The starting design is an 87-residue minibinder that lays its second strand along a strand of its target, a DUF2914 domain-containing protein from Campylobacterales. All structures and binding effects here are computed rather than measured, and may be mistaken.

Target sequence: MKKILLFMLLLSLSLFAQENKPEVDCLILEDENSIICKYILSRETTDKNITFEWIDPEGNVSRTKDVVVLSNHGSAYDFRYINGRQKGIWTFRVIDNNQIYKTEFEIK

Starting binder: LIRLFRRLVREALEENGLNPADVVYDAEGIEGGEPLDVTFFISDEQIMLLRAHLERLIASGELDASRPEIRRITRMVEFMAEAPARQ

Structure prediction before any mutation:
Amino acid sequence: MKKILLFMLLLSLSLFAQENKPEVDCLILEDENSIICKYILSRETTDKNITFEWIDPEGNVSRTKDVVVLSNHGSAYDFRYINGRQKGIWTFRVIDNNQIYKTEFEIK
Amino acid sequence: LIRLFRRLVREALEENGLNPADVVYDAEGIEGGEPLDVTFFISDEQIMLLRAHLERLIASGELDASRPEIRRITRMVEFMAEAPARQ
């Protein structure tokens, strides 16, 4: 039994060694004509500044939002109504220090 | 939608003895009484309380799960509650 417990503990340590890459994703709420985007990141012990950018289908920045993620927080959300917004492929982009994370969504 | 979402968050936190002001909304632009763009922070714990509250209201019949606005809120809460792979 102790060998099984040690094995399970070793497996847990291996999982801890894996970096949790930040997650960026968006959901279109079609009937509401709205979009919610999320940025999921590893919690840090200090506040950090990030930037959200929404890029329209022509490549123009439609919205820039400077965001302070407080220490020990693991997520931030940006919500937009899409009524009257340009149709096509949009990009939601997160700038976190020297890293860029992004996802695409389509307004039809 | 966002007004209903904020109400449900407030209710979920209050029934658990928590402060609704702990969820901060940074809203820009208002059209038709709704903010056009909203940035907000909500913790995993707060999302779980919100999900449980919403589920209770649907199960009791206080909210009608077939109504479009309730379906949209449900999808939104599920999206926010999706666990990272490490959970």

Binder Leu36, Val38 and Phe40 make backbone hydrogen bonds with target Tyr81, Phe79 and Tyr77. Beside this pairing, acidic binder side chains meet a basic target patch of Arg63, Lys65, Arg80 and Arg85. The binder's third helix, which carries its own Phe79, covers target Leu27, Leu29 and Ile36. Each step alters the incumbent, the best binder so far.

## Step 1: V38G, I47L

Is binding preserved with V38G and I47L?

Prediction: No, it is reduced, and the starting design stays.

Binder Gly38 keeps the backbone bond to target Phe79 but has no side chain to rest against it. Glycine also tends to destabilize strands, which may contribute. I47L loses only a glancing contact with target Tyr77.

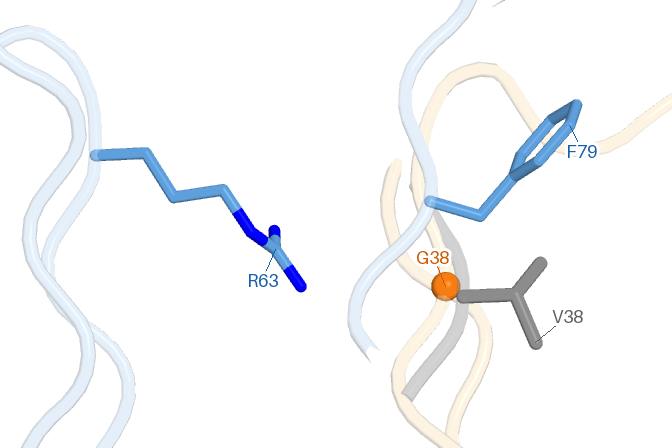
V38G near target Arg63 and Phe79, with the old side chain gray, the new orange and target residues blue. Only one of the repeated predictions is pictured each time, with dashes for its possible hydrogen bonds; a bond that most other predictions lack is treated as absent in the text.

## Step 2: E28D, D37E

If only improvements are worth making, do E28D and D37E qualify?

Prediction: They qualify; binding goes up, and both carry forward.

Both acids keep their salt bridges to the basic patch, while binder Thr39 gains contact with target Phe52 and Val67. Charge is unchanged, so the altered side-chain lengths may fit better.

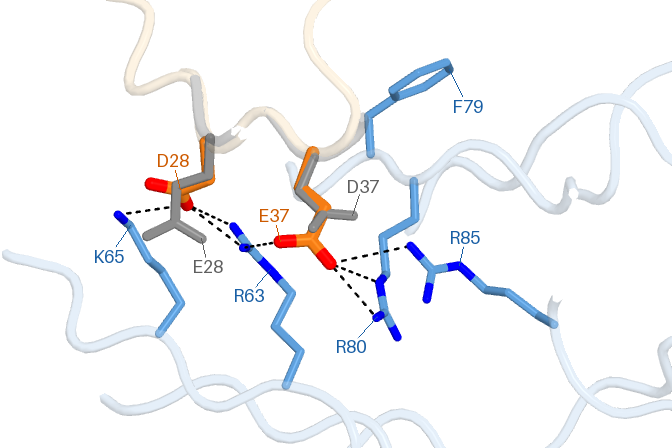
D37E and E28D with target Arg63, Lys65, Arg80 and Arg85.

## Step 3: P84Y, Q87K

How does the P84Y, Q87K variant compare with the incumbent?

Prediction: It matches closely in affinity and is not adopted.

The old residues only graze the target, and their replacements find no lasting contact, suggesting that these positions contribute little.

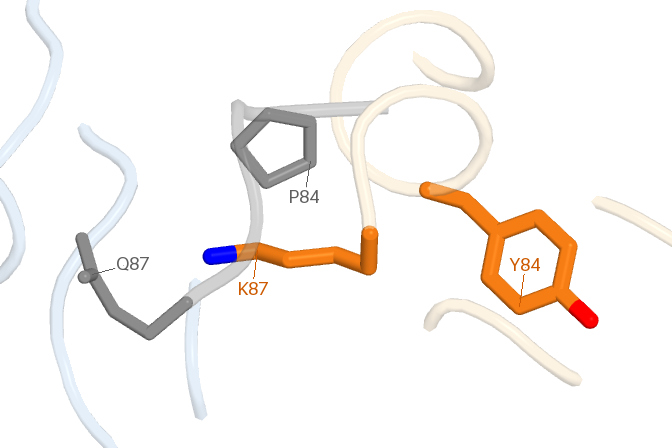
P84Y and Q87K, with the old binder overlaid on the new pose.

## Step 4: E37D, I42V

Would E37D and I42V be worth keeping?

Prediction: No, binding declines.

Binder Asp37 retains the salt bridges. Binder Val42 still touches target Tyr77 but loses a backbone hydrogen bond to target Ser75. Either that loss or the shorter acid could be responsible.

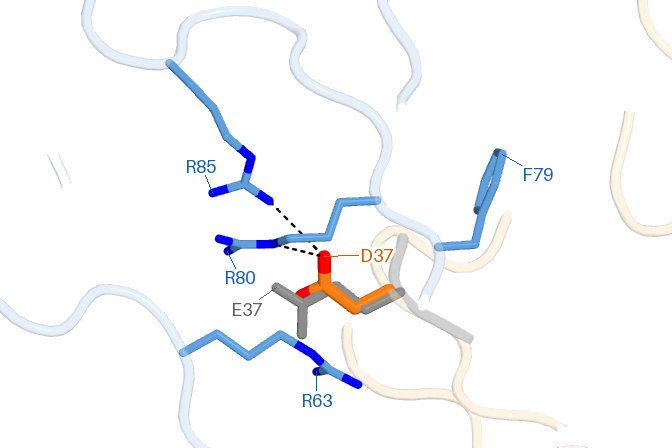
E37D with target Arg63, Arg80 and Arg85.

## Step 5: F41Y, I42A, E82Q, A85R

Are F41Y, I42A, E82Q and A85R neutral together?

Prediction: No, they are detrimental.

Binder Tyr41 shifts toward target Leu70 and His73, the small Ala42 lets go of target Tyr77, and E82Q removes a salt bridge to target Lys38. A new bridge from binder Arg85 to target Glu23 apparently cannot compensate.

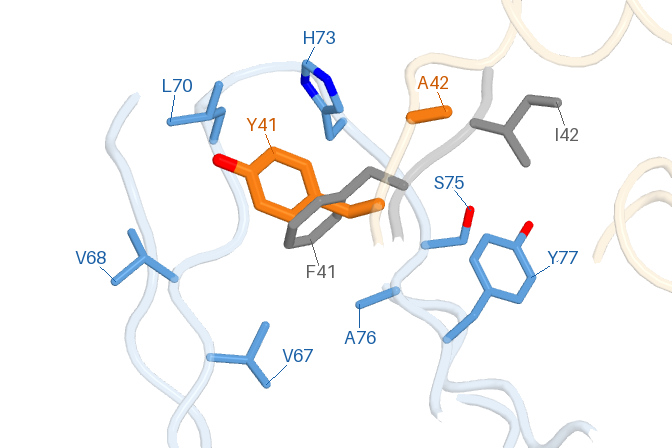
F41Y and I42A with target Leu70, His73 and Tyr77.

## Step 6: L1I, I2L, V38K, R72T

Does binding hold up under L1I, I2L, V38K and R72T?

Prediction: No, it is greatly reduced.

Binder Ile1 loses leucine's packing and backbone bond with target Tyr81, and R72T gives up polar links to target Glu30 and Asp31. V38K preserves strand pairing but puts a charge near target Phe79, possibly an unfavorable setting.

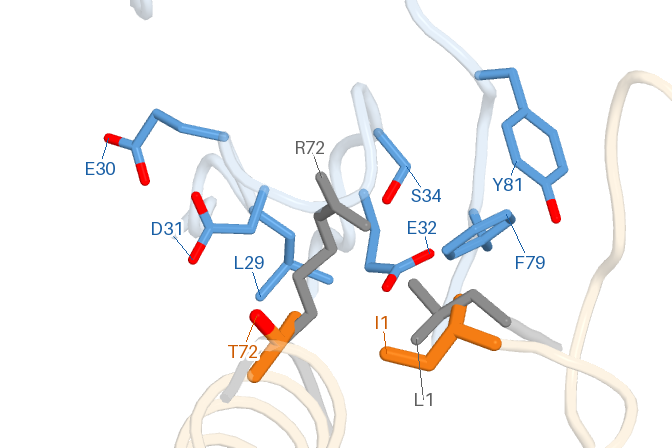
L1I and R72T with target Glu30, Asp31, Phe79 and Tyr81.

## Step 7: L1F, F40Y

Do L1F and F40Y qualify as an improvement?

Prediction: They don't; binding falls sharply.

Binder Phe1 trades target Tyr81 for Leu29. Binder Tyr40 keeps its predecessor's contacts, but its hydroxyl may be costly to bury against target Ile36 and Tyr77. The two effects cannot be separated.

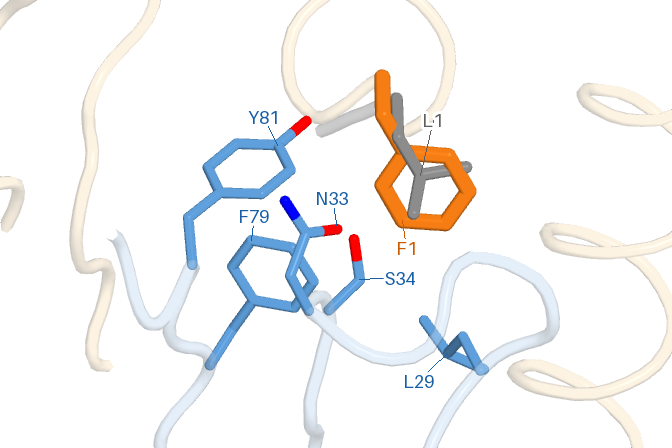
L1F with target Leu29, Phe79 and Tyr81.

## Step 8: F41Q

How does F41Q compare with the incumbent in affinity?

Prediction: It outperforms the incumbent and replaces it.

Binder Phe41 lies against target Val67, Val68, Val69 and Ala76. Glutamine keeps the last of these contacts and hydrogen-bonds to the target backbone at Val68 and Leu70. This lone change earns the credit, probably because an amide satisfies backbone groups that a phenyl ring cannot.

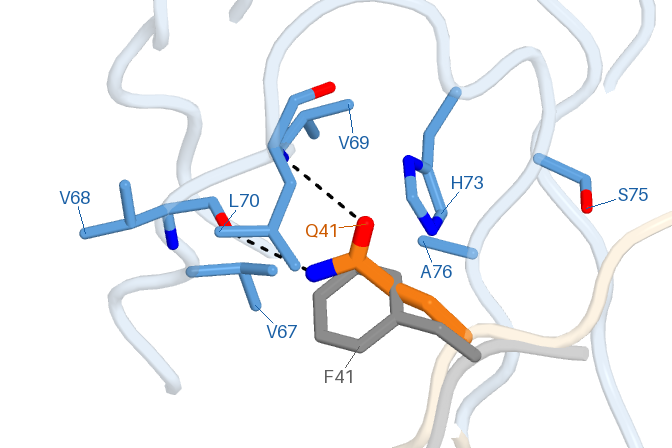
F41Q with target Val68, Leu70 and Ala76.

## Step 9: I2M, D28E

Would adopting I2M and D28E help?

Prediction: Not especially; binding barely changes, so the incumbent stays.

Binder Met2 rests on target Phe79 as isoleucine does, and either acid at binder position 28 pairs with target Arg63 and Lys65.

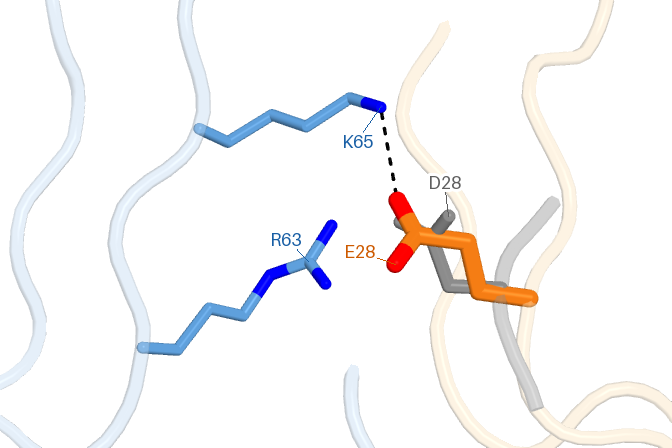
D28E with target Arg63 and Lys65.

## Step 10: Q41L, R67S, R72N, M80Q

Is the combination of Q41L, R67S, R72N and M80Q neutral?

Prediction: No, it weakens binding.

Binder Leu41 cannot make glutamine's hydrogen bonds to the target backbone, a likely cost. R72N also drops the bridge to target Asp31. Binder Gln80 stays on target Tyr77, and binder position 67 remains out of steady contact.

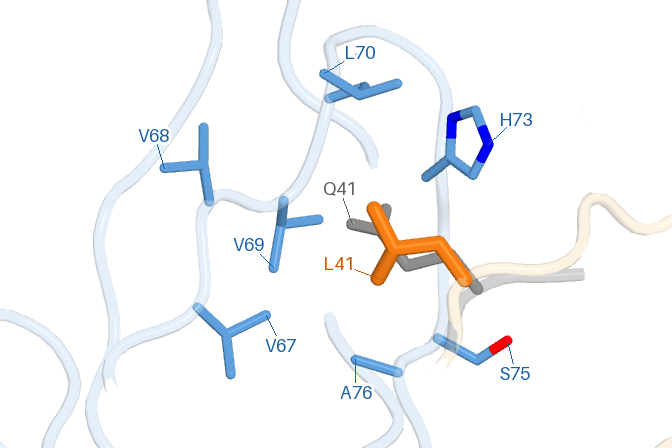
Q41L with target Val68, Leu70 and Ala76.

## Step 11: R72T, R75L, M80L, E82W

Is binding preserved with R72T, R75L, M80L and E82W?

Prediction: Yes, essentially, though the incumbent stays.

Salt bridges to target Asp31 and Lys38 disappear, and binder Leu75 only brushes target Leu27. Binder Thr72 settles against target Leu29 and Glu32, while binder Leu80 keeps target Tyr77. The lost bridges seem dispensable or compensated.

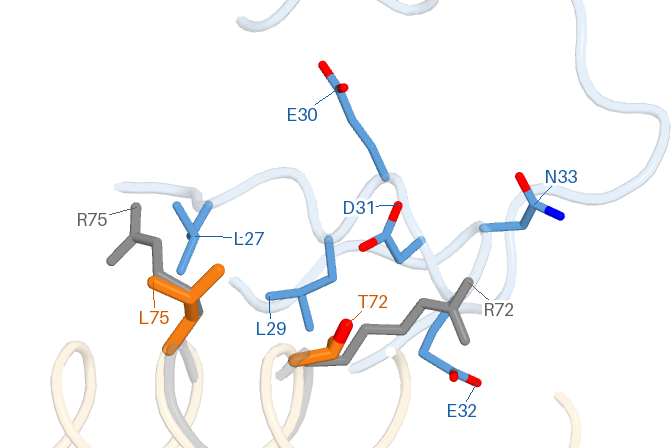
R72T and R75L with target Leu27, Leu29, Asp31 and Glu32.

## Step 12: D28E, R72S

With room only for improvements, do D28E and R72S make the cut?

Prediction: They don't; binding is flat.

Binder Glu28 keeps the same salt bridges. Binder Ser72 gives up arginine's polar links to target Glu30 and Asp31, but binder Pro68 and Glu69 pick up contacts on that loop, perhaps balancing the loss.

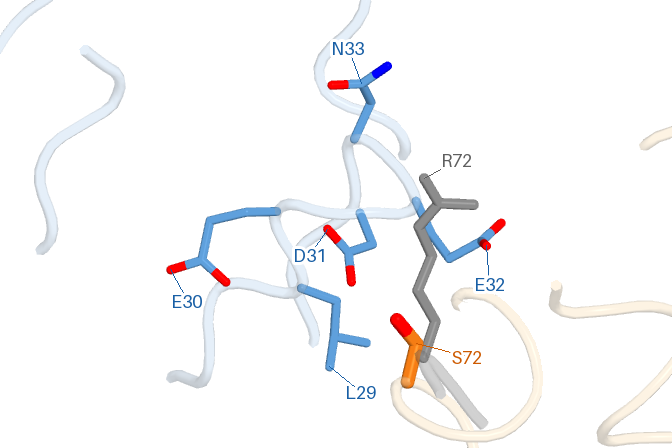
R72S with target Leu29, Glu30, Asp31 and Glu32.

## Step 13: L1F, E37K, P68R, E82D

Where do L1F, E37K, P68R and E82D leave affinity?

Prediction: Far short of the incumbent's.

E37K replaces salt bridges to target Arg63, Arg80 and Arg85 with a positive charge beside the first, so repulsion probably contributes. Binder Phe1 also stops packing against target Tyr81, E82D loses the bridge to target Lys38, and binder Arg68 touches target Asp31.

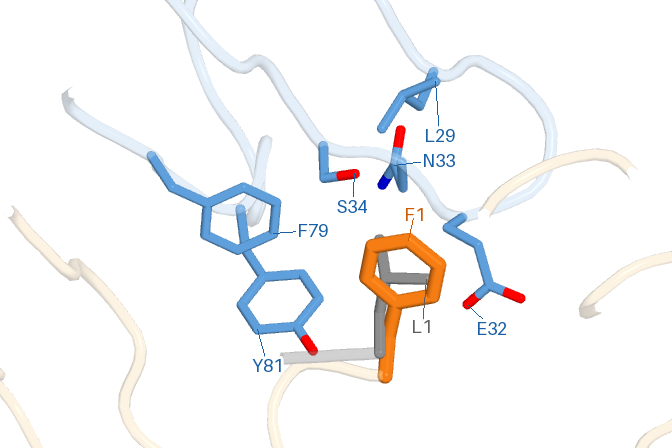
L1F with target Leu29, Glu32, Phe79 and Tyr81.

## Step 14: L1Y, I2L, E37V, I47V

Would L1Y, I2L, E37V and I47V be worth adopting?

Prediction: No, binding declines steeply.

Binder Val37 still touches target Arg63 and Arg80 but cannot pair with their charges, and binder Tyr1 loses target Tyr81. These look the likelier causes, since I2L and I47V leave their own contacts intact.

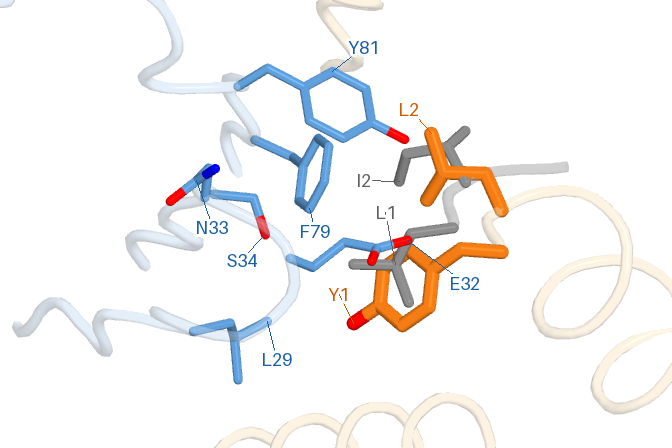
L1Y and I2L with target Glu32, Phe79 and Tyr81.

## Step 15: D28E, E37H, R71Y, E82D

Are D28E, E37H, R71Y and E82D neutral for binding?

Prediction: No, they are harmful.

Binder His37 lies against target Arg63 and Arg80 without salt bridges, again suggesting a need for negative charge. R71Y and E82D also remove bridges to target Glu30 and Lys38, whereas binder Glu28 keeps its partners.

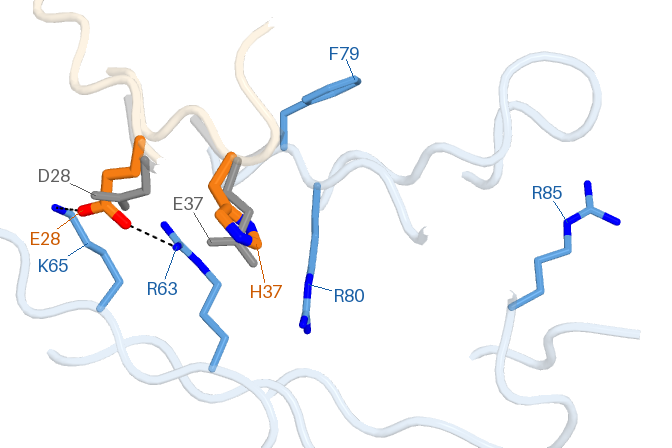
E37H and D28E with target Arg63, Lys65, Arg80 and Arg85.

## Step 16: I2M, D44N, E69D, R72S

Is binding preserved with I2M, D44N, E69D and R72S?

Prediction: Preserved and improved; all four carry forward.

Binder Asp69 gains a backbone hydrogen bond with target Glu32, binder Ser72 lies against target Leu29 and Glu32, and binder Arg71 takes over the bridge to target Asp31. I2M keeps target Phe79, while D44N loses a bridge to target Arg43. Similar loop contacts bring no gain in step 12, so the contacts do not fully explain this one.

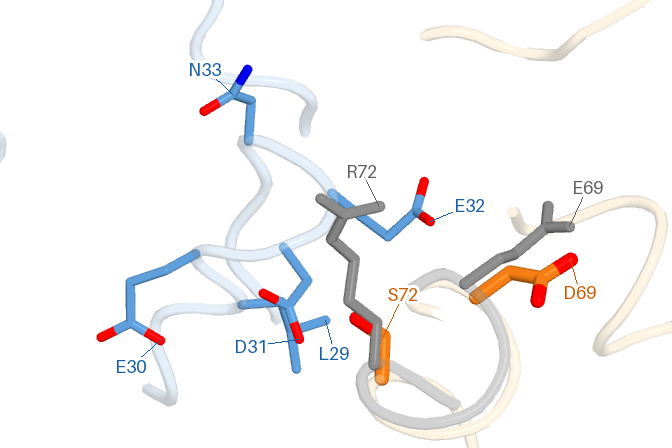
R72S and E69D with target Leu29, Asp31 and Glu32.

## Step 17: M2L, T39Y, F79Q, M80L

Do M2L, T39Y, F79Q and M80L count as an improvement?

Prediction: They don't; binding drops a long way.

Binder Tyr39 adds packing but forfeits threonine's hydrogen bonds to target Arg63 and Asp78. F79Q loses contact with target Asp25, Cys26 and Ile36. Either could be costly; both new leucines keep the existing contacts.

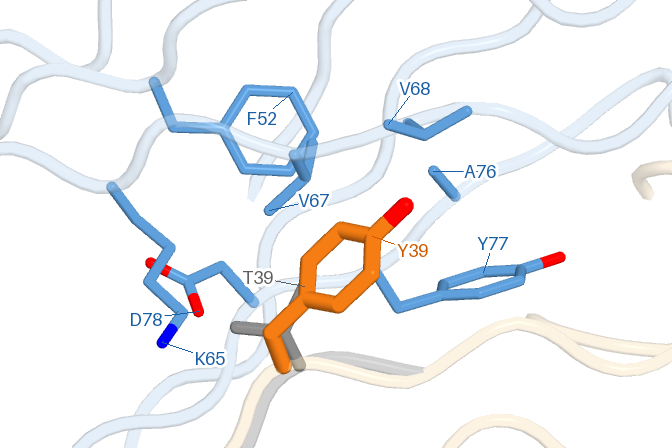
T39Y with target Phe52, Lys65, Val67 and Asp78.

## What this target wants

The best design comes from step 16 and is predicted to bind far better than the start. It carries I2M, E28D, D37E, F41Q, D44N, E69D and R72S.

Final binder: LMRLFRRLVREALEENGLNPADVVYDADGIEGGEPLEVTFQISNEQIMLLRAHLERLIASGELDASRPDIRSITRMVEFMAEAPARQ

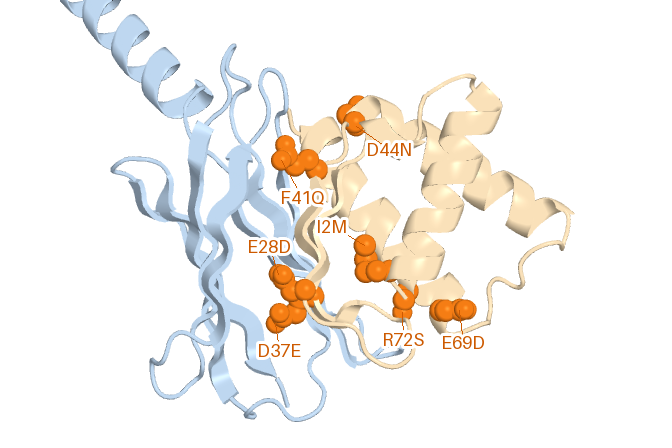
The final complex, with the target pale blue, the binder pale orange and side chains that differ from the start as orange spheres.

The predictions favor a binder strand paired through positions 36, 38 and 40, with side chains suited to the surface alongside. The clearest preference is glutamine over phenylalanine at binder position 41, where it bonds to the target backbone. The others are inferred from grouped changes.

Facing the basic patch, the predictions favor an acid at binder position 37, probably glutamate, and accept either acid at 28. They also favor keeping binder Thr39 for its hydrogen bonds, and binder Phe40, Ile42 and Phe79 for nonpolar packing around target Ile36 and Tyr77. Binder Leu1 appears to suit target Phe79 and Tyr81, since every variant replacing it fares far worse. There is more freedom at binder position 2, which takes isoleucine or methionine, and at 72, where a small polar residue can serve.

On the binder, the predictions argue against aromatic residues or isoleucine at position 1, a neutral or positive residue at 37, glycine or lysine at 38, tyrosine at 39 or 40, and smaller side chains at 42 or 79.